# Mutating a minibinder against a DUF7668 domain-containing protein

Target, a DUF7668 domain-containing protein from Gammaproteobacteria: MDDKIKGLLESLVMLLVNSKFSEIVARNENGRLSQSEIEAALSDYPGVISLPPESTYSSAYIYDIYDDVTEARRIEFDLWYDGEVSDLTLSAEIKKNSSGKLVITIDDIHIL

Starting minibinder: DFLRRPLRLPDGTQIVVFFKRGKTGPSGLIRLFRPDGTKTDYNLLPKPPKYEGLSFDEFRERVRNMSDDELVELAREVEASQ

Predicted complex (target, then binder):
Amino acid sequence: MDDKIKGLLESLVMLLVNSKFSEIVARNENGRLSQSEIEAALSDYPGVISLPPESTYSSAYIYDIYDDVTEARRIEFDLWYDGEVSDLTLSAEIKKNSSGKLVITIDDIHIL
Amino acid sequence: DFLRRPLRLPDGTQIVVFFKRGKTGPSGLIRLFRPDGTKTDYNLLPKPPKYEGLSFDEFRERVRNMSDDELVELAREVEASQ
């Protein structure tokens, strides 16, 4: 995994674990989900969200999606609850912005 | 988990397959990314009728080993049923 992509994923997961949902929106990382949809997805899942072990970020599922105009990468990362891996999955997209900087956005948080 | 690399169709549609065992039991998903930017998810469980005799692990392994044409047929079958 690219170190820049790993850092983006770690930062986003840290915000989720620490309930910094307004910060996710302020950073334009919420994607198609509203703040309340993100909050509901996490709170509706039983247990308490917990910080994943650092080693798990290297195991995130990354795949490329191509179209005629842009390339995008997708990430599937299993969130942790009660100190254990869960089946609640963060689905996210990685794209470059107009300045060439990599940005991450949430696509969904769902049981996968 | 991620089962195999995305398959790209001539029309630009891309197919991704996931299988997972979690707290709520096994799950399987086929995800289509269309050229117009739309994404659609179809459940692979319960298995399509022609695979009903396979266990979860057998079905997952079958899908892992499918040819590109077989995966397209699977995608069309689940799309048509949902």
């Amino acid at each position: 995994m690219d170190d820049k992509i790993k850092g983006l994923l770690e930062s986003l997961v840290m915000l989720l674990v620490n309930s910094k949902f307004s910060e996710i929106v302020a950073r334009n990382e919420n994607g198609r989900l509203s703040q309340s949809e993100i909050e509901a997805a996490l709170s509706d899942y039983p247990g308490v969200i917990s910080l994943p072990p650092e080693s798990t970020y290297s195991s995130a599922y990354i795949y490329d999606i191509y179209d005629d105009v842009t390339e995008a990468r997708r990430i599937e990362f299993d969130l942790w609850y009660d100190g254990e891996v869960s089946d609640l999955t963060l689905s996210a997209e990685i794209k470059k912005n107009s300045s060439g900087k990599l940005v991450i956005t949430i696509d969904d948080i769902h049981i996968l | 988990d991620f089962l195999r690399r995305p398959l790209r169709l001539p029309d630009g549609t891309q197919i991704v397959v996931f299988f997972k065992r979690g707290k709520t039991g096994p799950s399987g998903l086929i995800r289509l990314f269309r050229p117009d930017g739309t994404k659609t998810d179809y459940n692979l469980l319960p298995k399509p009728p022609k695979y009903e005799g396979l266990s979860f692990d057998e079905f997952r392994e079958r899908v892992r080993n499918m040819s590109d044409d077989e995966l397209v047929e699977l995608a069309r079958e689940v799309e048509a049923s949902q």

All structures and binding outcomes here are computed predictions, without experimental backing.

## Threonine 24 to serine

Mutating the binder's threonine 24 to serine makes little difference to predicted affinity. In its loop, Thr24 hydrogen-bonds to target Asp87. Serine keeps the hydroxyl group and that bond, and adds a backbone hydrogen bond to the same residue. The shared hydroxyl probably explains the similar result. The starting sequence remains the best design so far.

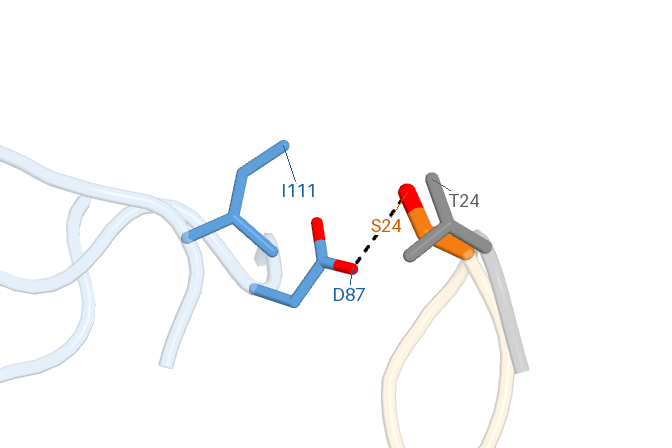
Threonine 24 to serine beside target Asp87 and Ile111, with the old side chain gray, the new one orange and target residues blue. These views use one predicted model apiece and draw its polar contacts as dashes; the text goes by what most predictions agree on, which may be fewer bonds.

## Lysine 20 to arginine

With lysine 20 changed to arginine, the candidate is predicted to be a far stronger binder. Lys20, on the binder's second strand, forms a salt bridge with target Asp78, hydrogen-bonds to Thr89 and rests against Asp87 and Leu112. Arginine keeps the salt bridge and the Thr89 bond, and adds hydrogen bonds to the target backbone at Asp87 and Leu112.

Its broad guanidinium group can donate in several directions at once, which likely suits this oxygen-rich site. Nearby, binder Lys23 gains a salt bridge with target Glu84 and a backbone hydrogen bond to Asp87, while binder Thr24 meets target Tyr45. Arg20 is carried forward.

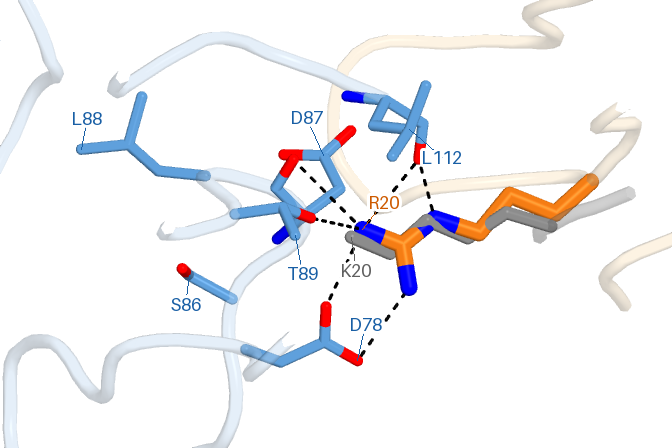
Lysine 20 to arginine, with target Asp78, Asp87, Thr89 and Leu112.

## Phenylalanine 18 to tyrosine

Once phenylalanine 18 becomes tyrosine, affinity is expected to be much lower. Phe18, on the binder's second strand, lies against target Tyr63, Glu76 and Leu112. The candidate cannot be placed reliably on the target, so its new contacts are unknown. Tyrosine adds only a hydroxyl, suggesting that the site lacks room or a suitable partner for it. Phe18 stays.

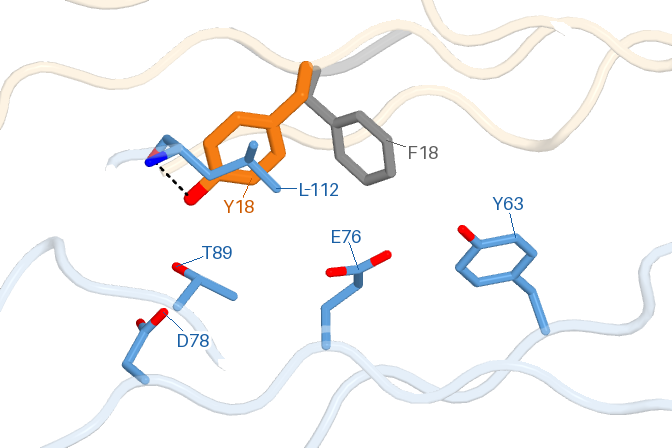
Phenylalanine 18 to tyrosine, with target Tyr63, Glu76 and Leu112.

## Aspartate 41 to phenylalanine

In the candidate that changes aspartate 41 to phenylalanine, the modelled interaction is greatly weakened. Asp41, on the binder's fourth strand, sits near target Asp108, another negative charge. Removing that repulsion might seem helpful, yet no dependable binding arrangement emerges. A bulky, nonpolar ring may fit this polar spot worse than the small acid does. The mutation is dropped.

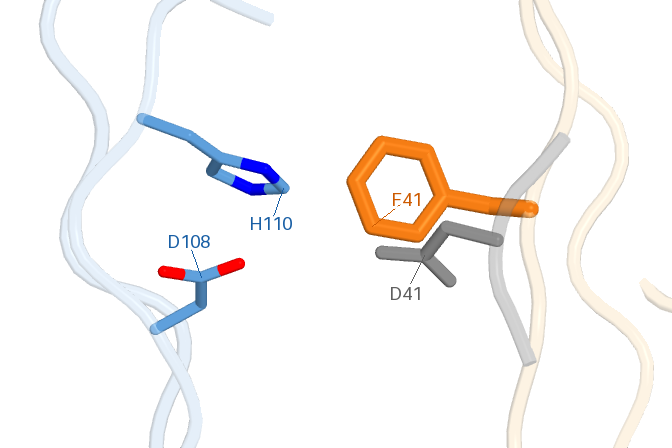
Aspartate 41 to phenylalanine, with target Asp108 and His110.

## Arginine 8 to serine

Changing arginine 8 to serine brings a predicted loss of affinity. From the binder's first strand, Arg8 leans on target Tyr66 and hydrogen-bonds to its backbone. Serine makes no consistent contact with the target. It can also donate a hydrogen bond, but is probably too short to span the gap. Arg8 is retained.

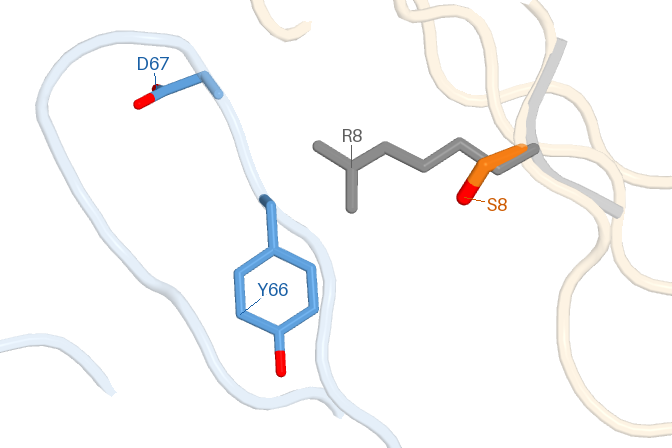
Arginine 8 to serine, with target Tyr66 and Asp67.

## Leucine 29 to glutamate

As a variant of the best design so far, leucine 29 to glutamate is predicted to bind about equally well. Leu29, on the binder's third strand, touches target Leu112. Glutamate preserves this contact and adds a hydrogen bond to target His110.

Elsewhere, binder Arg31 gains a hydrogen bond to target Ser91 and binder Lys39 meets target Arg74, but binder Asp41 approaches the like charge of target Asp107. Gains and costs may cancel, so extra contacts need not mean a better design. Leu29 stays.

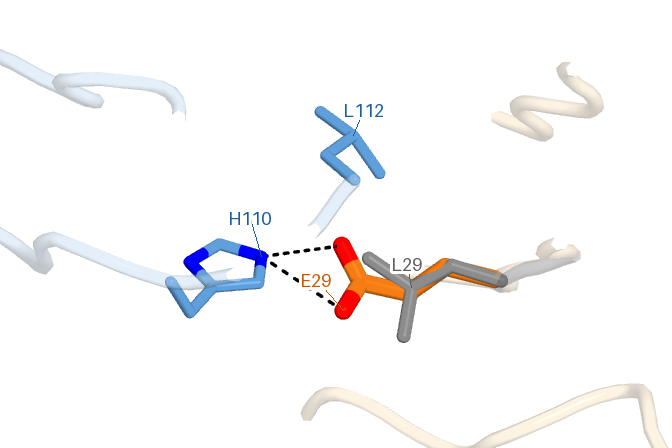
Leucine 29 to glutamate, with target His110 and Leu112.

## Glycine 22 to serine

Once glycine 22 is mutated to serine, computed affinity falls. Gly22, on the binder's second strand, only grazes target Asp87, whereas serine presses against it and forms a hydrogen bond. However, binder Arg20 and Lys23 lose their hydrogen bonds with that aspartate, and binder Phe18 loses contact with target Leu112. The added side chain seems to disturb a network worth more than its own bond. Gly22 is kept.

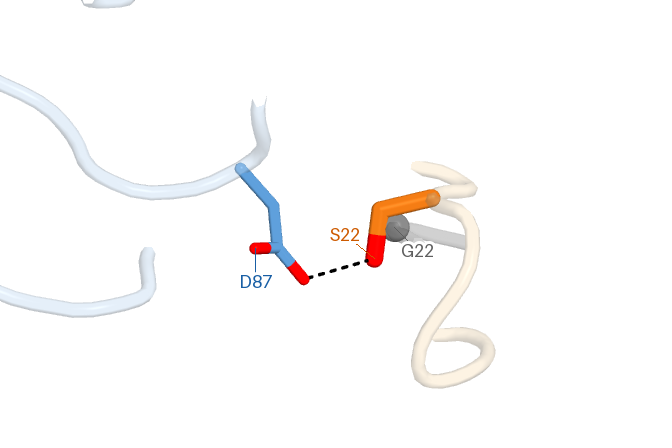
Glycine 22 to serine, with target Asp87.

## Lysine 39 to arginine

With lysine 39 changed to arginine, the predicted interaction is essentially preserved. On the binder's fourth strand, either residue forms a salt bridge with target Asp107 while lying near the target's positive Arg32 and Arg74. Arginine loses lysine's close packing with Asp107, and binder Arg8 gains a salt bridge with target Asp67. The unchanged balance of charges around position 39 plausibly explains the tie. Lys39 remains.

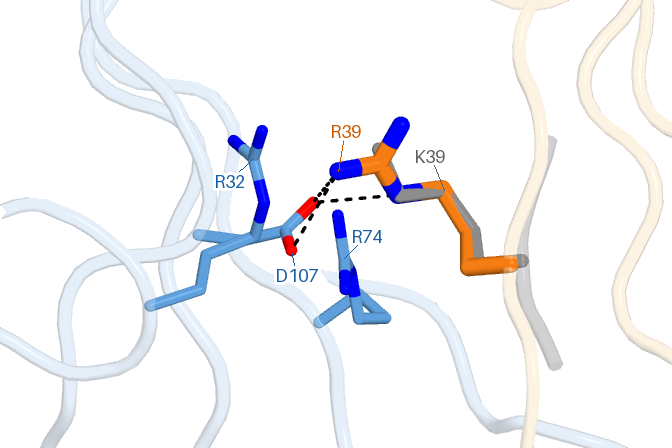
Lysine 39 to arginine, with target Arg32, Arg74 and Asp107.

## Arginine 34 to phenylalanine

For arginine 34 to phenylalanine, the prediction is a loss of affinity. Arg34, on the binder's third strand, only brushes target Tyr66, and phenylalanine makes similarly faint contact with target Asp67. These contacts do not explain the decline. The mutation is not kept.

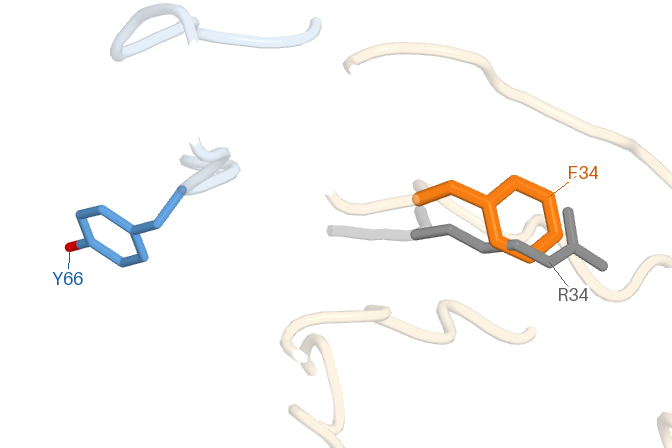
Arginine 34 to phenylalanine, with target Tyr66.

## Arginine 4 to lysine

The candidate that changes arginine 4 to lysine is modelled as a similarly effective binder. Arg4, on the binder's first strand, scarcely reaches target Tyr61, and lysine has no lasting contact, so there was probably little to lose. Binder Arg8 again picks up a salt bridge with target Asp67, without evident benefit. Arg4 stays.

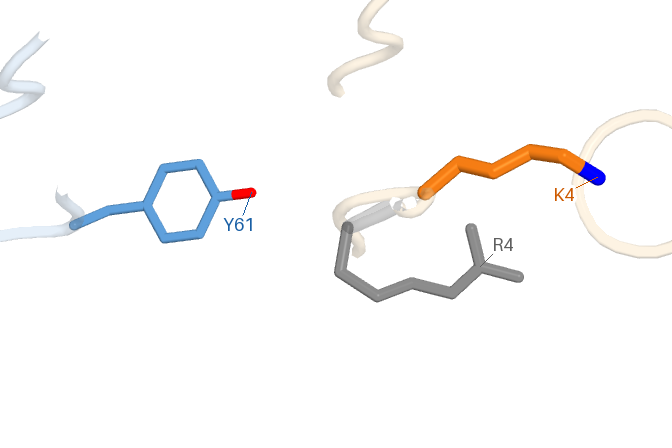
Arginine 4 to lysine, with target Tyr61.

## Proline 6 to leucine

Once proline 6 becomes leucine, affinity is expected to be higher. In the best design so far, Pro6 on the first strand has no persistent contact with the target. Leucine settles against target Tyr63, offering a nonpolar surface to the aromatic ring. It may also regularize the strand, since proline lacks the backbone NH used in sheet pairing.

Binder Arg4 now rests on target Tyr61, and binder Ser27 on target Leu112. Binder Gln14 trades its contact with target Ile65 for a hydrogen bond to the target backbone at Asp64. Leu6 is carried forward with Arg20.

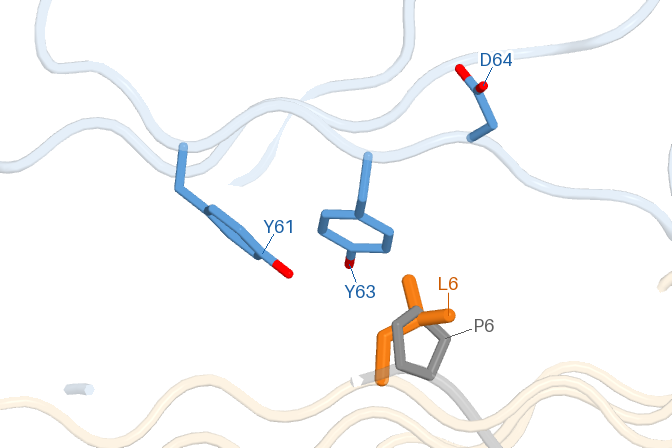
Proline 6 to leucine, with target Tyr61, Tyr63 and Asp64.

## Arginine 20 to lysine

When arginine 20 reverts to lysine, the modelled interaction is sharply weakened. Binder Arg20 ties together target Asp78, Asp87, Thr89 and Leu112, whereas the lysine candidate has no trustworthy placement. Lysine did allow a modelled complex in the starting design, so the surrounding sequence may matter. Still, both directions of the swap favor arginine, suggesting that its shape counts as well as its charge. Arg20 stays.

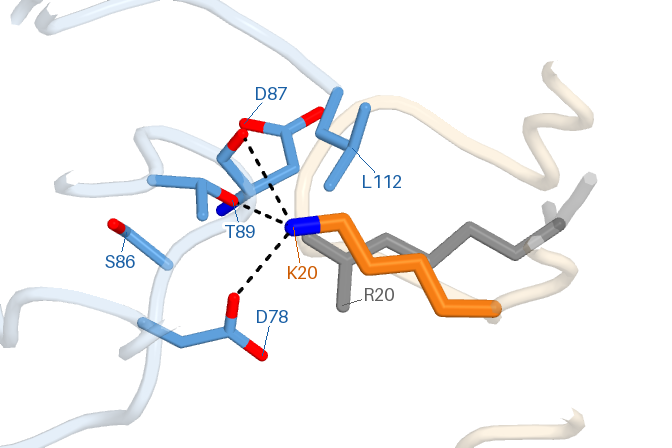
Arginine 20 to lysine, with target Asp78, Asp87, Thr89 and Leu112.

## Threonine 24 to tryptophan and leucine 29 to asparagine

Together, threonine 24 to tryptophan and leucine 29 to asparagine bring a large predicted loss of affinity. Binder Thr24 nestles against target Tyr45 and Asp87, hydrogen-bonding to the latter, while binder Leu29 meets target Leu112. The candidate yields no reliable complex. Tryptophan may crowd the loop, and asparagine may be a poor partner for a nonpolar side chain, but their effects cannot be separated. Neither is kept.

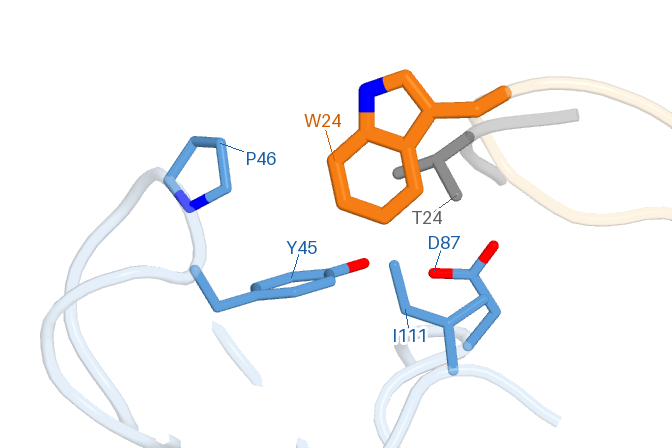
Threonine 24 to tryptophan, with target Tyr45, Pro46, Asp87 and Ile111.

## Arginine 20 to histidine

With arginine 20 changed to histidine, the candidate is predicted to be a far weaker binder. Its position on the target is too uncertain to assign contacts. Histidine is shorter and mostly uncharged at neutral pH, so it probably cannot reproduce arginine's salt bridge with target Asp78 while also reaching Thr89 and the Leu112 backbone. Arg20 is retained.

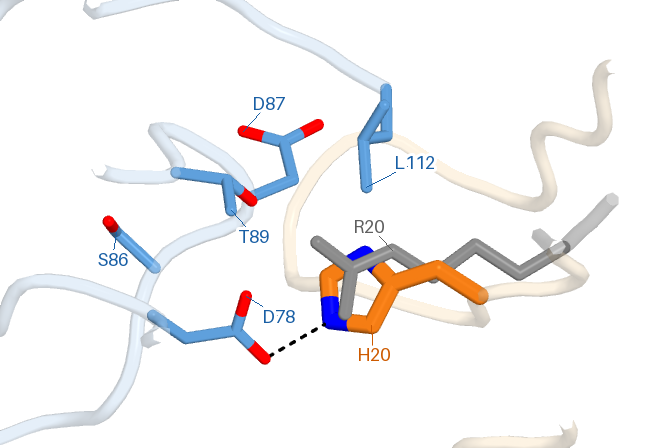
Arginine 20 to histidine, with target Asp78, Asp87, Thr89 and Leu112.

## Leucine 6 to alanine and serine 27 to valine

Once leucine 6 becomes alanine and serine 27 becomes valine, computed affinity is much lower. Alanine loses leucine's contact with target Tyr63. On the binder's third strand, valine lies against target Leu112 as serine did. Binder Lys39 is no longer near the like charge of target Arg74, but any relief appears insufficient. The lost Tyr63 contact plausibly contributes, although neither mutation is tested alone. Both are dropped.

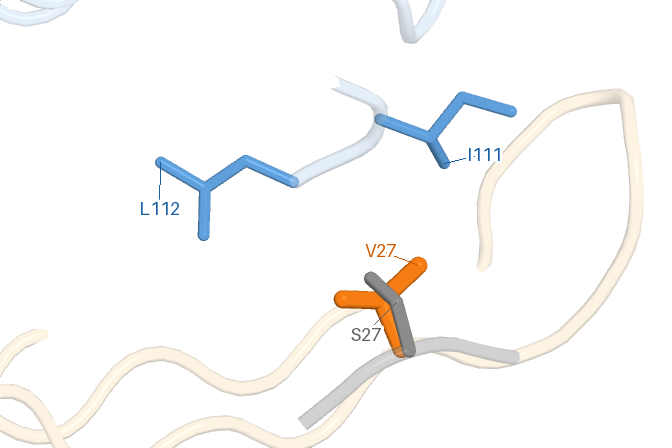
Serine 27 to valine, with target Ile111 and Leu112.

## Phenylalanine 19 to methionine and aspartate 69 to glutamate

In the candidate combining phenylalanine 19 to methionine with aspartate 69 to glutamate, the predicted interaction is greatly strengthened. Position 19 lies on the binder's second strand and position 69 on its second helix, and neither consistently touches the target before or after. The only new proximity, between binder Asp41 and target Asp107, pairs like charges, so the contacts do not explain the gain. An effect on the binder's own fold is possible, but neither mutation can be credited individually. Both are carried forward.

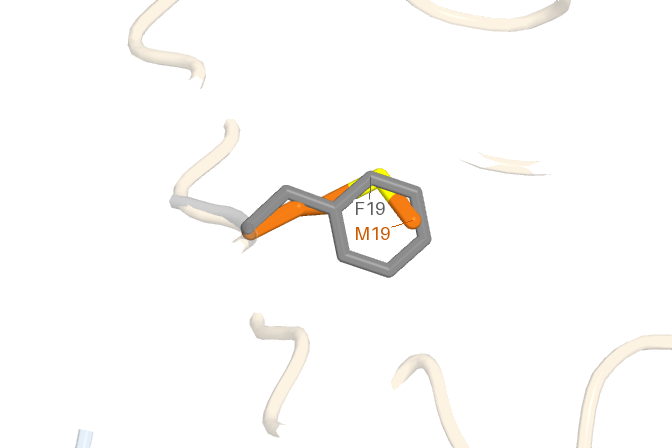
Phenylalanine 19 to methionine, with no target residue near enough to be drawn.

## The resulting design

The best design overall carries proline 6 to leucine, phenylalanine 19 to methionine, lysine 20 to arginine and aspartate 69 to glutamate. It is predicted to bind far better than the starting design, and its interface is modelled with confidence.

Final sequence: DFLRRLLRLPDGTQIVVFMRRGKTGPSGLIRLFRPDGTKTDYNLLPKPPKYEGLSFDEFRERVRNMSDEELVELAREVEASQ

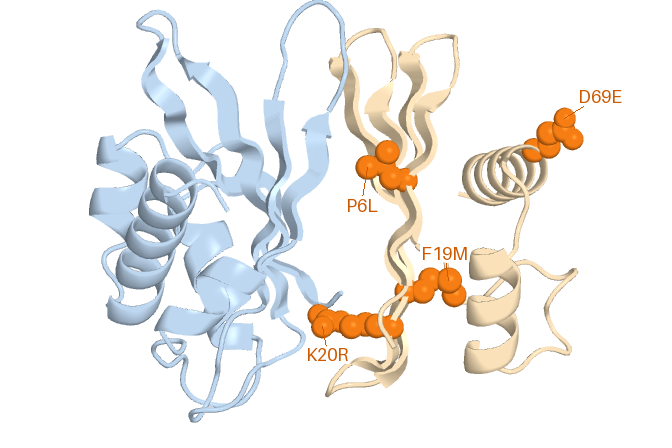
The whole final complex, with the target pale blue, the binder pale orange and side chains that differ from the start as orange spheres.

## What this target wants from a binder

The predictions favor arginine at binder position 20, where a long, positive side chain pairs with target Asp78 and hydrogen-bonds to Thr89 and the Leu112 backbone. Beside it, they favor glycine at 22 and accept a small hydroxyl-bearing residue at 24, which engages target Asp87 alongside binder Lys23.

They also favor nonpolar cover for target Tyr63, supplied by binder Leu6, Val16, Phe18 and Phe33, although positions 16 and 33 are untested. At binder position 8, arginine's reach to target Tyr66 is preferred over serine. Binder Arg31, also untested, pairs with target Glu76, and either lysine or arginine at 39 pairs with target Asp107. Binder position 29 accepts leucine or glutamate against target Leu112. Outside the contact surface, the binder's Met19 and Glu69 are favored as a pair.

The predictions argue against lysine or histidine at binder position 20, tyrosine at 18, serine at 22, and phenylalanine at 34 or 41. They also disfavor Trp24 with Asn29, and Ala6 with Val27. Adding a hydrogen bond or removing a like-charge pair does not by itself raise predicted affinity, and the favored designs keep both the polar network around target Asp78 and Asp87 and the packing around target Tyr63.